Target, the cell division protein FtsZ from Enterobacterales (possibly just one domain of it): MYGTALMPRHAVVPGTMIKHKGKYWRASANLEKGLYALTPSEVTRINSDTIEVMLNQRGLPLIN
Starting binder, an antibody Fv with heavy and light variable domains: VH: EVQLVESGGGLVQPGGSLRLSCAASGFTFSSYLMHWVRQAPGKGLEWVASIDIDGDYTSYADSVKGRFTISADTSKNTAYLQMNSLRAEDTAVYYCARGPDTSSDTWLGGQMDYWGQGTLVTVSS VL: DIQMTQSPSSLSASVGDRVTITCRASQSVLINNLAWYQQKPGKAPKLLIYSASTLQSGVPSRFSGSRSGTDFTLTISSLQPEDFATYYCQQLDYSFTWTFGQGTKVELK

Predicted starting complex, target first:
């Protein structure tokens, strides 16, 4: 586990692992009305200005 | 009572265009994912396109990208499929189907719980 | 891209038989957004199961769904005359695309 960082929503690319509402999600499409993200069971659309992204061991956004 | 009614199918020549309509009633149309799913004669189901109306997001199967456009008119509670550059392999019954309610913070994203009865599109010389 | 392979493609069975249909995903089971549908000739599909194992309202309890790894199973515990139909699985992937299996036809022996 290498922590998290806040970044602007518009900068989140598909595949980025994010933390949202106590869960971990995989980012998908990122559109003006929101960033879509999924767990194995759920879908959400996030319209916050900033997103808490998970970091890899190099301190960069974790992308899967 | 939830109802979906497709219309606009017919016979069209290759290279032609058609617009299908899906008139919805009995639910808050703008709050749901809506889908088009097709079935060629004697074949299985194939997803074509989806729209998250409230999120203004569309997704397409690779087989139709660049040729088909899904849209919605919330003032008429109607989803549309604009089909251009039609090919013989586009011959199918086209169903519209309702997906999950996307107005809540999270939703379950896999199911299509209500379907119309379909409209036949035939692409033939 | 995730591909869904159903097996068998068809089967013959008698009323009262236990019927099992399998749908296999080509990749990791990161998504439990799998649904099962029943379709009779000339009719629209009908949702039976969503989220891999949740029974849709109004669907008889003889239908059940389960998952083991990338294998998803639809079971009909005691086949009834109205259950002769074609069954499809369907999944949503992370790229926001929906994929149907190729179908399993259940016929009267």
């Amino acid at each position: 586990m290498y922590g998290t960082a806040l970044m602007p929503r518009h900068a989140v690319v598909p595949g980025t692992m994010i933390k949202h509402k106590g869960k971990y999600w995989r980012a998908s499409a990122n559109l003006e009305k929101g960033l879509y993200a999924l767990t194995p069971s759920e879908v959400t659309r996030i319209n916050s200005d900033t997103i808490e992204v998970m970091l890899n061991q190099r301190g960069l956004p974790l992308i899967n | 009572e939830v109802q979906l009614v497709e219309s606009g199918g017919g016979l069209v020549q290759p290279g032609g265009s058609l617009r299908l309509s899906c008139a919805a009633s009995g639910f808050t149309f703008s709050s749901y994912l809506m889908h088009w799913v097709r079935q060629a004669p004697g074949k299985g189901l194939e997803w074509v396109a989806s729209i998250d109306i409230d999120g203004d997001y569309t997704s397409y199967a690779d087989s139709v990208k660049g040729r088909f456009t899904i849209s919605a008119d919330t003032s008429k509670n109607t989803a549309y499929l604009q089909m251009n550059s039609l090919r013989a392999e586009d011959t199918a019954v086209y169903y519209c189907a309702r997906g999950p309610d996307t107005s809540s913070d999270t939703w379950l994203g896999g199911q299509m719980d209500y379907w119309g009865q379909g409209t036949l599109v035939t692409v033939s010389s | 891209d995730i591909q869904m392979t159903q097996s068998p493609s068809s089967l013959s069975a008698s009323v009262g038989d236990r019927v099992t249909i399998t749908c296999r995903a080509s990749q990791s089971v990161l998504i439990n957004n799998l649904a099962w549908y029943q379709q009779k000739p000339g009719k629209a599909p009908k949702l039976l199961i969503y989220s891999a194992s949740t029974l849709q309202s109004g669907v008889p309890s003889r239908f059940s769904g389960s998952r083991s790894g990338t294998d998803f199973t639809l079971t009909i515990s005691s086949l009834q005359p109205e259950d002769f139909a074609t069954y499809y699985c369907q999944q949503l992937d992370y790229s926001f695309t929906w994929t149907f299996g190729q179908g399993t036809k259940v016929e009267l022996k």

Binder residues carry the prefix H: or L: for their chain, and residues without a prefix belong to FtsZ. Numbering simply runs along each chain, so it matches no standard antibody scheme. Structures and binding effects here are all computed, and however plausible, they remain predictions.

The site is a strand-rich surface with three characters. Y36, L31, L38 and V43 offer greasy and aromatic area; K21, R26, K33 and R45 bring positive charge; P40 and S41 form a loop at one edge. In the starting model, H:D52 and H:D54 form salt bridges with R45, and H:D105 forms one with K21. H:Y57 lies over A29, L31 and Y36, while H:W107 covers Y36 and V43. From the light chain, L:Y94 rests on R26 and L38, L:F96 meets Y36 and V43, and L:N32 bonds backbone to backbone with P40. This design is the first reference; each mutant is compared with the reference of its moment.

Q: The first mutant combines H:D52->Q in CDR-H2, H:W107->L in CDR-H3 and L:L92->Y in CDR-L3. What happens to binding?
A: Predicted affinity falls steeply, and the reference stays. H:D52 had a hydrogen bond to Y36 and a salt bridge with R45; H:W107 covered Y36 and V43; L:L92 only grazed L38 and V43. The mutant's own contacts can't be modelled reliably. A likely factor is that glutamine has no charge to offer R45, but three edits share the blame.

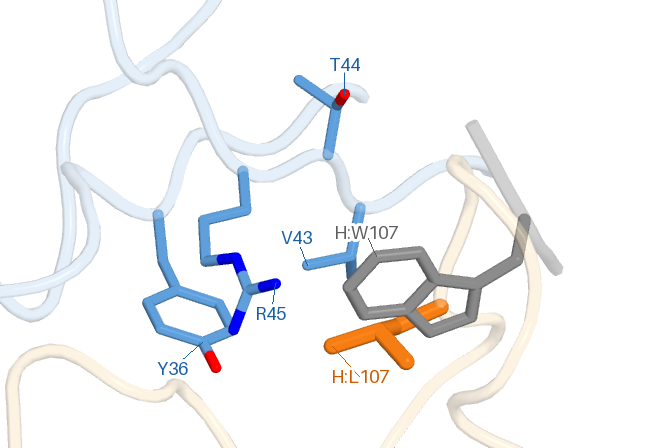
Close-up of H:W107->L, with the old side chain gray, the new one orange and the target's Y36, V43, T44 and R45 blue. Each close-up shows one of several predicted models, with close polar atoms joined by dashes; only those that persist from model to model count as bonds in the text.

Q: Next, H:G55->F in CDR-H2 joins L:Y94->W in CDR-L3. Does added aromatic surface change anything?
A: Computed binding holds about level, so neither edit is kept. H:F55 now lies against K33, G34, Y36 and R45, where glycine made only slight contact. L:W94 keeps R26 and its backbone hydrogen bond to S28 but loses L38. Perhaps the new contact and the lost one offset each other.

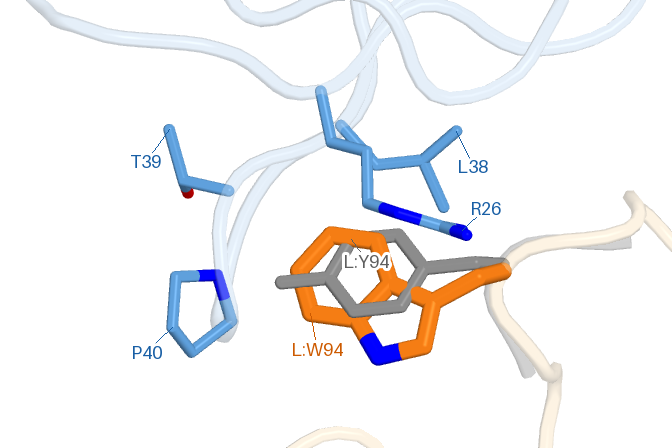
Close-up of L:Y94->W beside the target's R26, L38, T39 and P40.

Q: Consider H:G55->N in CDR-H2, H:G109->F in CDR-H3 and L:L30->V in CDR-L1. How does this mutant fare?
A: The modelled interaction gets weaker, and the reference is unchanged. All three original residues make only light contact: H:G55 near K33, Y36 and R45, H:G109 near V43, L:L30 near T39 and P40. The mutant's interface is too uncertain to read. Bulk at H:G109 may be hard to fit, though the edits were not tested apart.

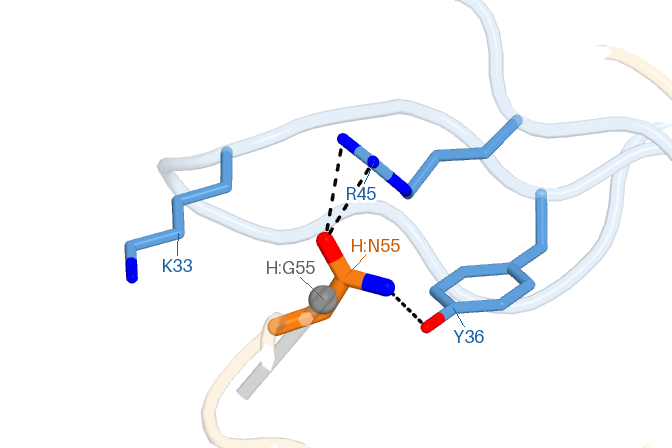
Close-up of H:G55->N beside the target's K33, Y36 and R45.

Q: What follows from H:D105->R in CDR-H3, together with L:N33->I in CDR-L1 and L:D93->W in CDR-L3?
A: Together they are predicted to impair binding, and none is adopted. H:D105 had a salt bridge with K21 and a backbone hydrogen bond to T44; L:N33 sat lightly by P40, S41 and E42, and L:D93 by L38. No trustworthy contacts emerge for the mutant. Arginine would set positive charge against K21, a probable cost, but the light-chain edits may contribute.

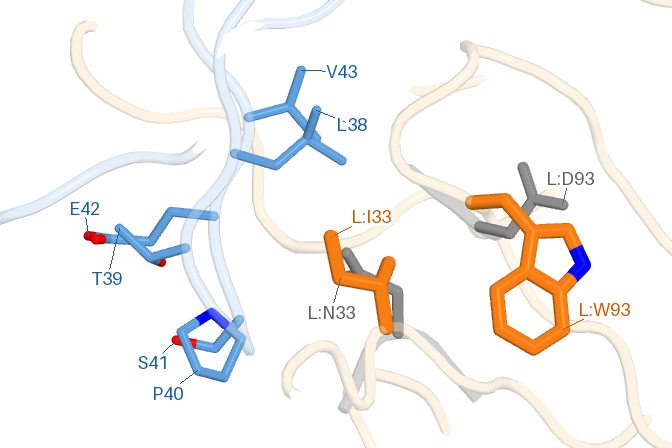
Close-up of L:N33->I and L:D93->W near the target's L38, T39, P40, S41, E42 and V43.

Q: Now the light chain alone: L:L30->D and L:I31->T in CDR-L1, with L:Y94->N in CDR-L3. What is the result?
A: Predicted affinity falls, leaving the reference in place. L:L30 and L:I31 touched the P40 edge only lightly, whereas L:Y94 lay across R26 and L38. The new arrangement is not modelled with confidence. Asparagine lacks the aromatic ring that covered those two residues, which may matter most, though this mutant can't prove it.

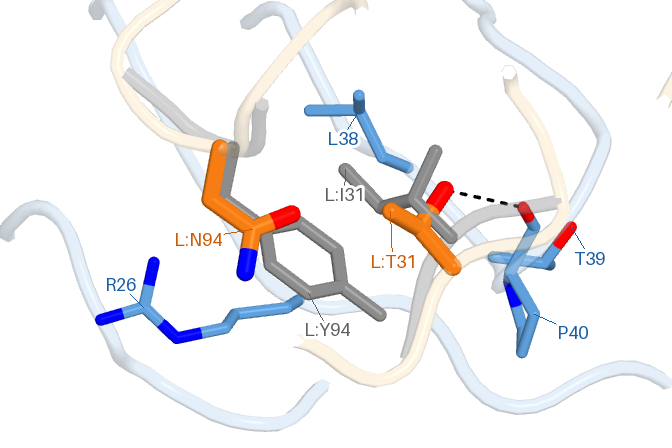
Close-up of L:Y94->N and L:I31->T near the target's R26, L38, T39 and P40.

Q: Suppose H:W107->F in CDR-H3 is combined with L:N32->Y in CDR-L1 and L:Y94->F in CDR-L3. Do these aromatic choices help or hurt?
A: They hurt: computed binding goes down and the reference stands. H:W107 had covered Y36 and V43, with a backbone-to-backbone hydrogen bond to V43. The mutant's contacts are unresolved. Phenylalanine is smaller than tryptophan and may cover less of Y36 and V43, but the result belongs to all three edits.

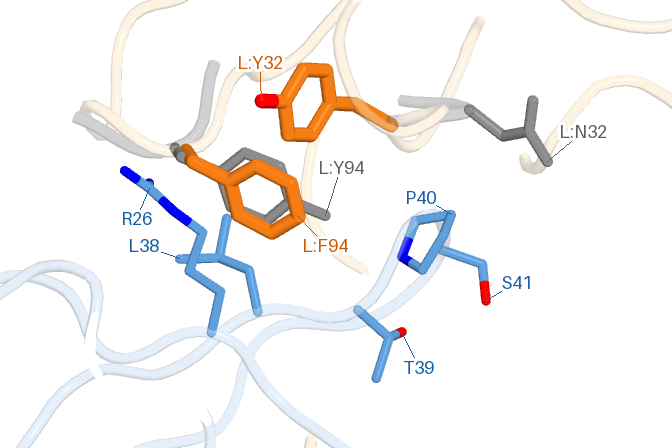
Close-up of L:Y94->F and L:N32->Y with the target's R26, L38, T39, P40 and S41.

Q: L:L30->F and L:I31->M in CDR-L1 are paired with L:L92->W in CDR-L3. What does this larger, greasier set do?
A: The modelled interaction gets weaker, and nothing carries forward. The original residues touched T39, P40, L38 and V43 only lightly. Where the replacements settle is unclear in the model. Phenylalanine and tryptophan are bulkier than the leucines they replace, so crowding is one possible reason.

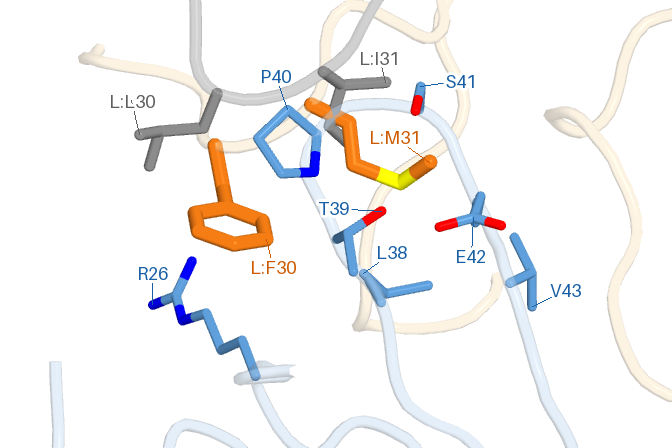
Close-up of L:L30->F and L:I31->M near the target's R26, L38, T39, P40, S41, E42 and V43.

Q: Two acids are each lengthened by one carbon: H:D54->E in CDR-H2 and H:D113->E late in CDR-H3. Does so small a change register?
A: Yes, computed binding goes up, and both edits enter the reference. H:E54 keeps the salt bridge with R45, and H:T102 gains a backbone hydrogen bond to the same residue. H:113 has no steady target contact before or after. The longer glutamate may suit R45 better, although the pair was not separated.

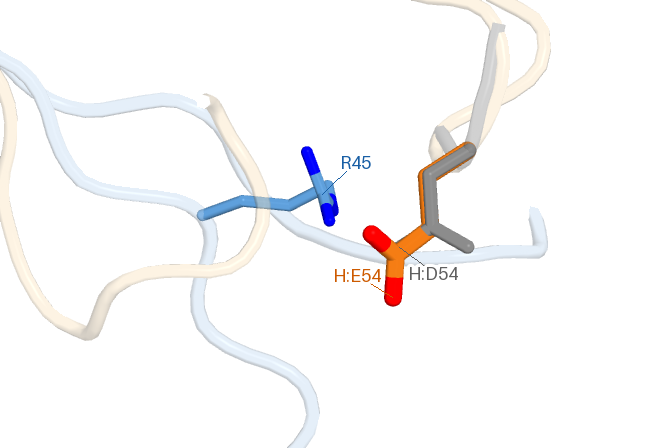
Close-up of H:D54->E beside the target's R45.

Q: With those glutamates in place, H:D52->N in CDR-H2 meets H:W107->F in CDR-H3. What becomes of binding?
A: Predicted affinity drops sharply; the reference is kept. H:D52 had both a hydrogen bond to Y36 and a salt bridge with R45, and H:W107 covered Y36 and V43. The model offers no dependable view of the replacements. Asparagine removes the negative charge facing R45, a plausible cause, but the smaller ring at H:107 changes too.

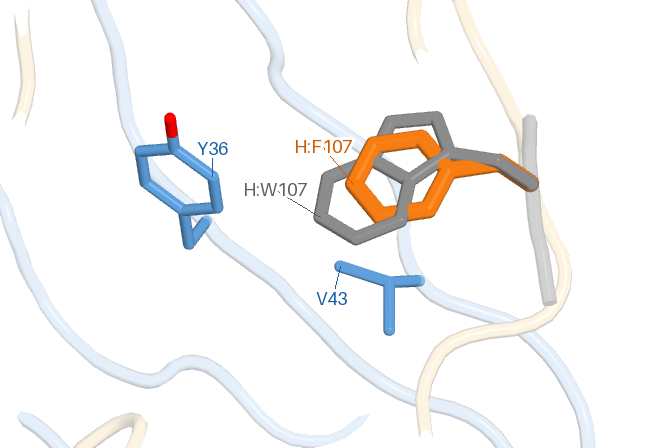
Close-up of H:W107->F beside the target's Y36 and V43.

Q: What do L:N32->P and L:N33->D in CDR-L1 do alongside L:Y94->R in CDR-L3?
A: They are predicted to impair binding, so the reference holds. This time the contacts are visible. L:P32 reaches L38 and P40, and its backbone bond shifts from P40 to S41. L:D33 stays near P40 but no longer S41. L:R94 keeps R26 and the backbone bond to S28, yet loses L38. Arginine beside R26 puts like charges together, a probable penalty within this trio.

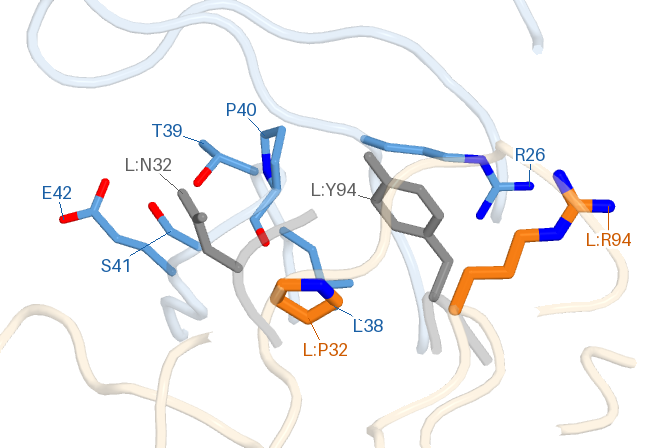
Close-up of L:Y94->R and L:N32->P near the target's R26, L38, T39, P40, S41 and E42.

Q: Try H:D52->E and H:Y57->R in CDR-H2 with H:G109->V in CDR-H3. Which way does the prediction move?
A: Downward: the modelled interaction gets weaker, and the reference remains. H:E52 preserves every contact of H:D52. H:R57 keeps L31 and Y36 but loses A29. H:V109 now meets S41, E42 and V43, and H:T106 leaves W25 for E42. New hydrogen bonds to T44 and R45 don't rescue the mutant. Arginine's charge may sit poorly against greasy L31, though no edit is isolated.

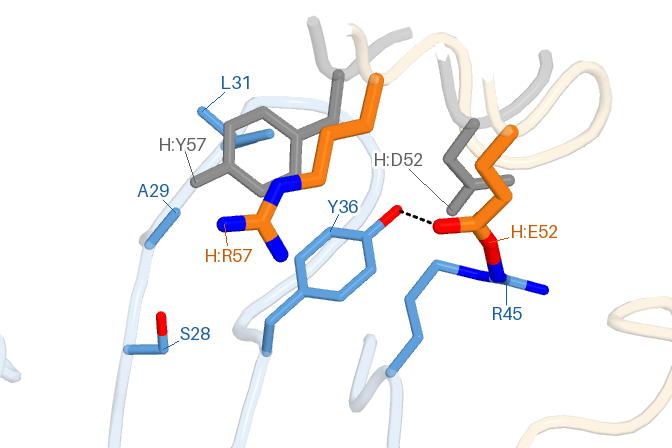
Close-up of H:Y57->R and H:D52->E near the target's S28, A29, L31, Y36 and R45.

Q: Here H:E54 goes back to D, while H:G55->H, also in CDR-H2, and H:T102->S in CDR-H3 join it. What is the effect?
A: Predicted affinity falls, and H:E54 stays in the reference. H:D54 shows no steady contact, so its salt bridge with R45 is gone. H:H55 gains a hydrogen bond to R45, and H:S102 keeps the backbone bond there. Losing the charge pair may outweigh those gains, but the edits came together.

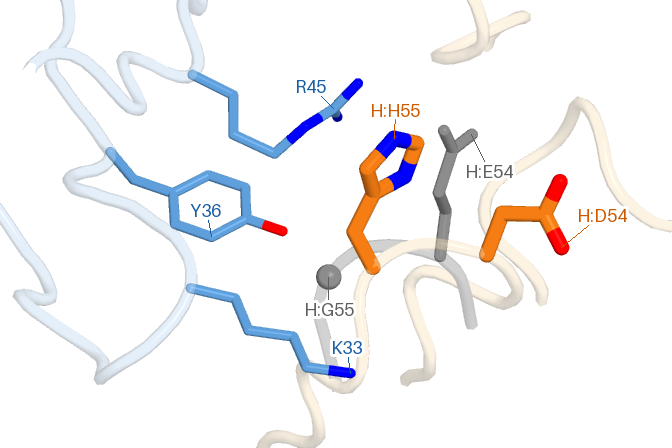
Close-up of H:G55->H and H:E54->D beside the target's K33, Y36 and R45.

Q: How much do two side chains matter when L:L30->G in CDR-L1 and L:Y94->F in CDR-L3 trim them?
A: Very little: computed binding is essentially unchanged, and the reference is retained. L:G30 still grazes P40. L:F94 keeps R26, L38 and the backbone bond to S28. That fits the ring mattering more than tyrosine's hydroxyl, which had no hydrogen bond to the target in the model.

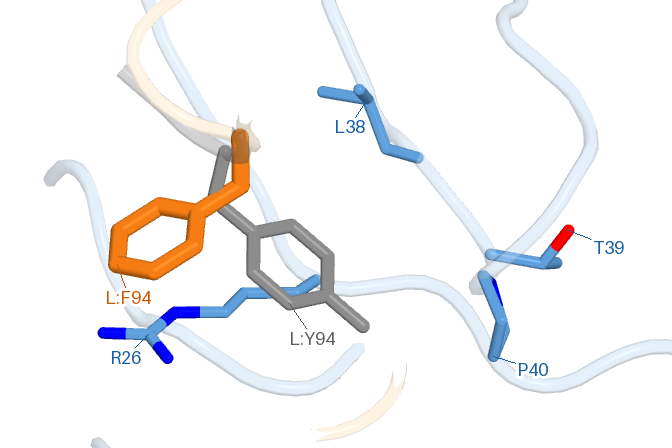
Close-up of L:Y94->F beside the target's R26, L38, T39 and P40.

Q: H:Y57->R in CDR-H2 returns, now with H:T102->I in CDR-H3 and L:L30->I in CDR-L1. What does the prediction say?
A: Computed binding goes down by a wide margin, and the reference stays put. H:Y57 had covered A29, L31 and Y36, and H:T102 held R45 through its backbone. The mutant's contacts can't be trusted. Charge facing a largely greasy patch is again a reasonable suspect, but the other two edits are not cleared.

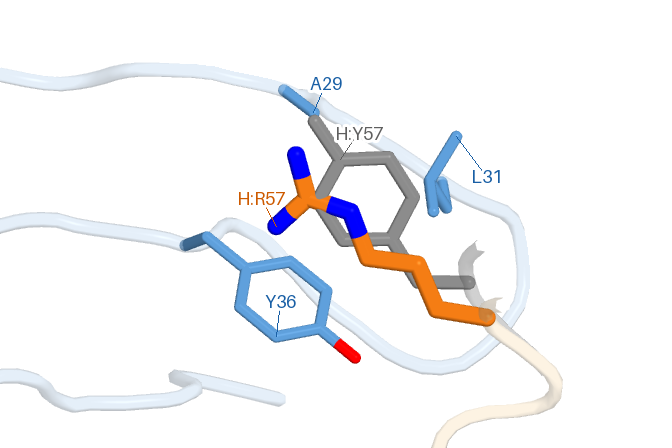
Close-up of H:Y57->R beside the target's A29, L31 and Y36.

Q: Two neighbors in CDR-L1 change together, L:N32->S and L:N33->L. How does the loop edge respond?
A: Poorly: the pair is predicted to impair binding and is not adopted. L:S32 trades the backbone bond with P40 for a side-chain hydrogen bond to the backbone of T39, and rests on P40. L:L33 makes fuller contact with S41. A greasy leucine against polar S41 may be a weak match, but the contacts don't settle the matter.

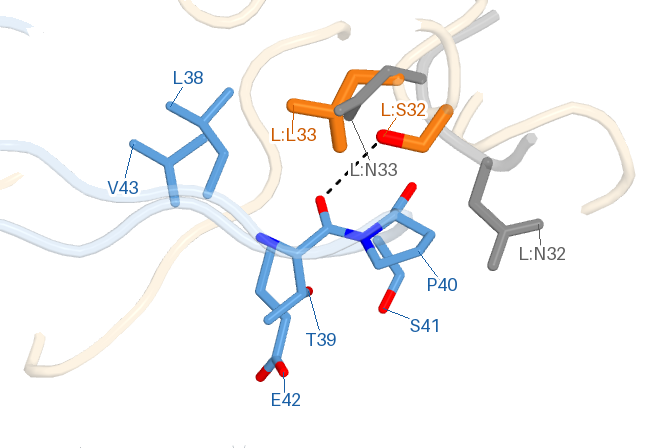
Close-up of L:N33->L and L:N32->S near the target's L38, T39, P40, S41, E42 and V43.

Q: L:N32->Y in CDR-L1 is now joined by L:Y94->W and L:F96->L in CDR-L3. What does this light-chain set do?
A: Predicted affinity rises, and all three edits join the reference. L:Y32 covers P40 and S41. L:W94 spans R26, L38, T39 and P40 and keeps its backbone bond to S28, while L:L96 gives up V43 for L38 and stays on Y36. Broader aromatic cover near P40 may help. Still, L:Y32 and L:W94 each appeared earlier without a gain, so the combination matters.

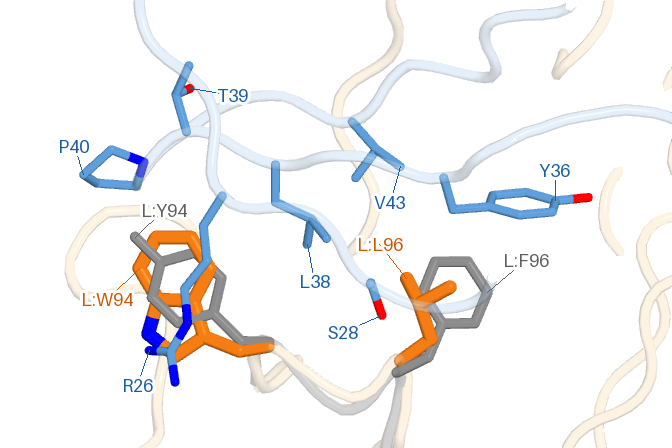
Close-up of L:Y94->W and L:F96->L near the target's R26, S28, Y36, L38, T39, P40 and V43.

Q: Next come H:Y57->L in CDR-H2, L:A52->T in CDR-L2 and L:S95->D in CDR-L3. Is anything gained?
A: Yes, the modelled interaction gets stronger, and the three edits are carried forward. H:L57 keeps L31 and Y36 but loses A29. L:T52 has no steady target contact, and L:D95 lies as lightly by S28 as serine did. Leucine may suit greasy L31, yet the contacts alone don't explain the improvement.

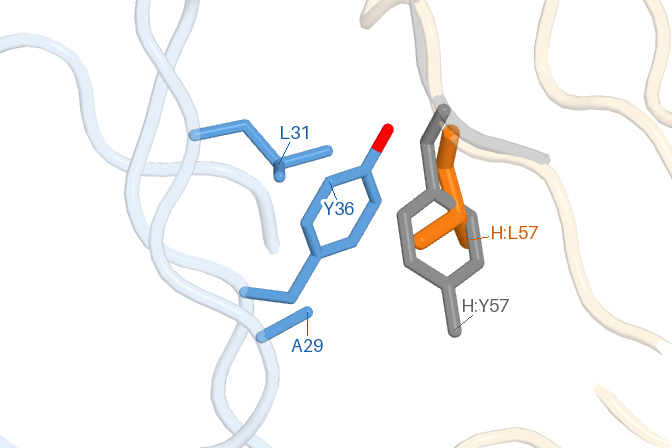
Close-up of H:Y57->L beside the target's A29, L31 and Y36.

Q: Finally, H:L57 reverts to Y, with L:Y32->E in CDR-L1 and L:W94->F in CDR-L3. Where does this leave binding?
A: Lower: predicted affinity falls, and the reference is final. H:Y57 regains A29, L:E32 keeps the contacts with P40 and S41, and L:F94 holds R26 and adds L38. Contact lists therefore don't explain the loss. Glutamate's charge has no opposite partner in P40 or S41, which might count against it.

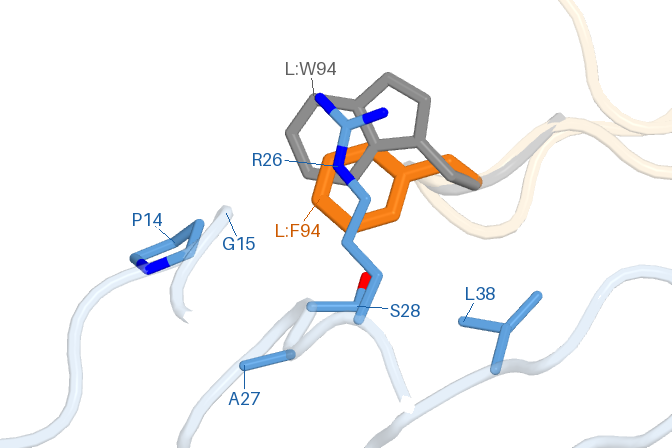
Close-up of L:W94->F near the target's P14, G15, R26, A27, S28 and L38.

The overall best is the reference that includes H:L57, predicted to bind far better than the start: VH: EVQLVESGGGLVQPGGSLRLSCAASGFTFSSYLMHWVRQAPGKGLEWVASIDIEGDLTSYADSVKGRFTISADTSKNTAYLQMNSLRAEDTAVYYCARGPDTSSDTWLGGQMEYWGQGTLVTVSS VL: DIQMTQSPSSLSASVGDRVTITCRASQSVLIYNLAWYQQKPGKAPKLLIYSTSTLQSGVPSRFSGSRSGTDFTLTISSLQPEDFATYYCQQLDWDLTWTFGQGTKVELK

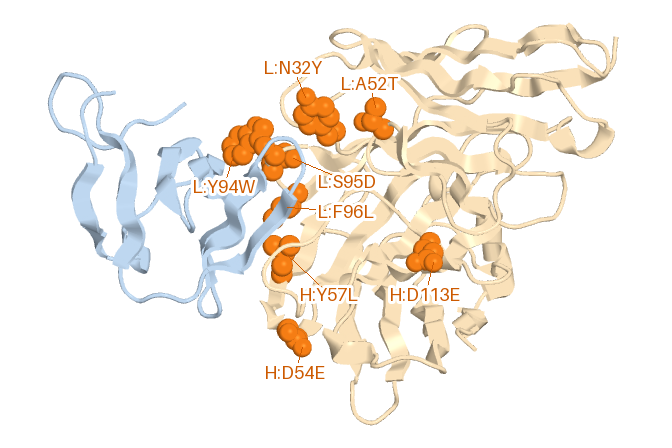
The whole final complex, with the target pale blue, the binder pale orange and the side chains that differ from the start shown as orange spheres.

What does this target want from a binder? Around R45, the predictions favor acids: aspartate at H:52 and glutamate at H:54. Neutral replacements at H:52 appear only in badly weakened mutants, and even glutamate there came with a loss, always among other edits. H:D105 facing K21 and H:D56 facing K33 follow the same logic of opposite charge, though only H:D105 was tested.

Over Y36 and V43, they favor keeping tryptophan at H:107, since every mutant with a smaller side chain there lost predicted affinity. At H:57, leucine or tyrosine looks preferable to arginine beside L31 and Y36.

On the light chain, an aromatic at L:94 suits R26 and L38; asparagine and arginine appear only in weakened mutants. Tyrosine at L:32 can cover P40 and S41, and leucine at L:96 can meet Y36 and L38, but their benefit is seen only in combination. L:30 tolerates glycine, so its side chain seems to contribute little.

The predictions advise against positive charge near K21 or R26, and suggest caution with bulk at H:109. More contacts alone are no guarantee: several mutants gained them and still weakened.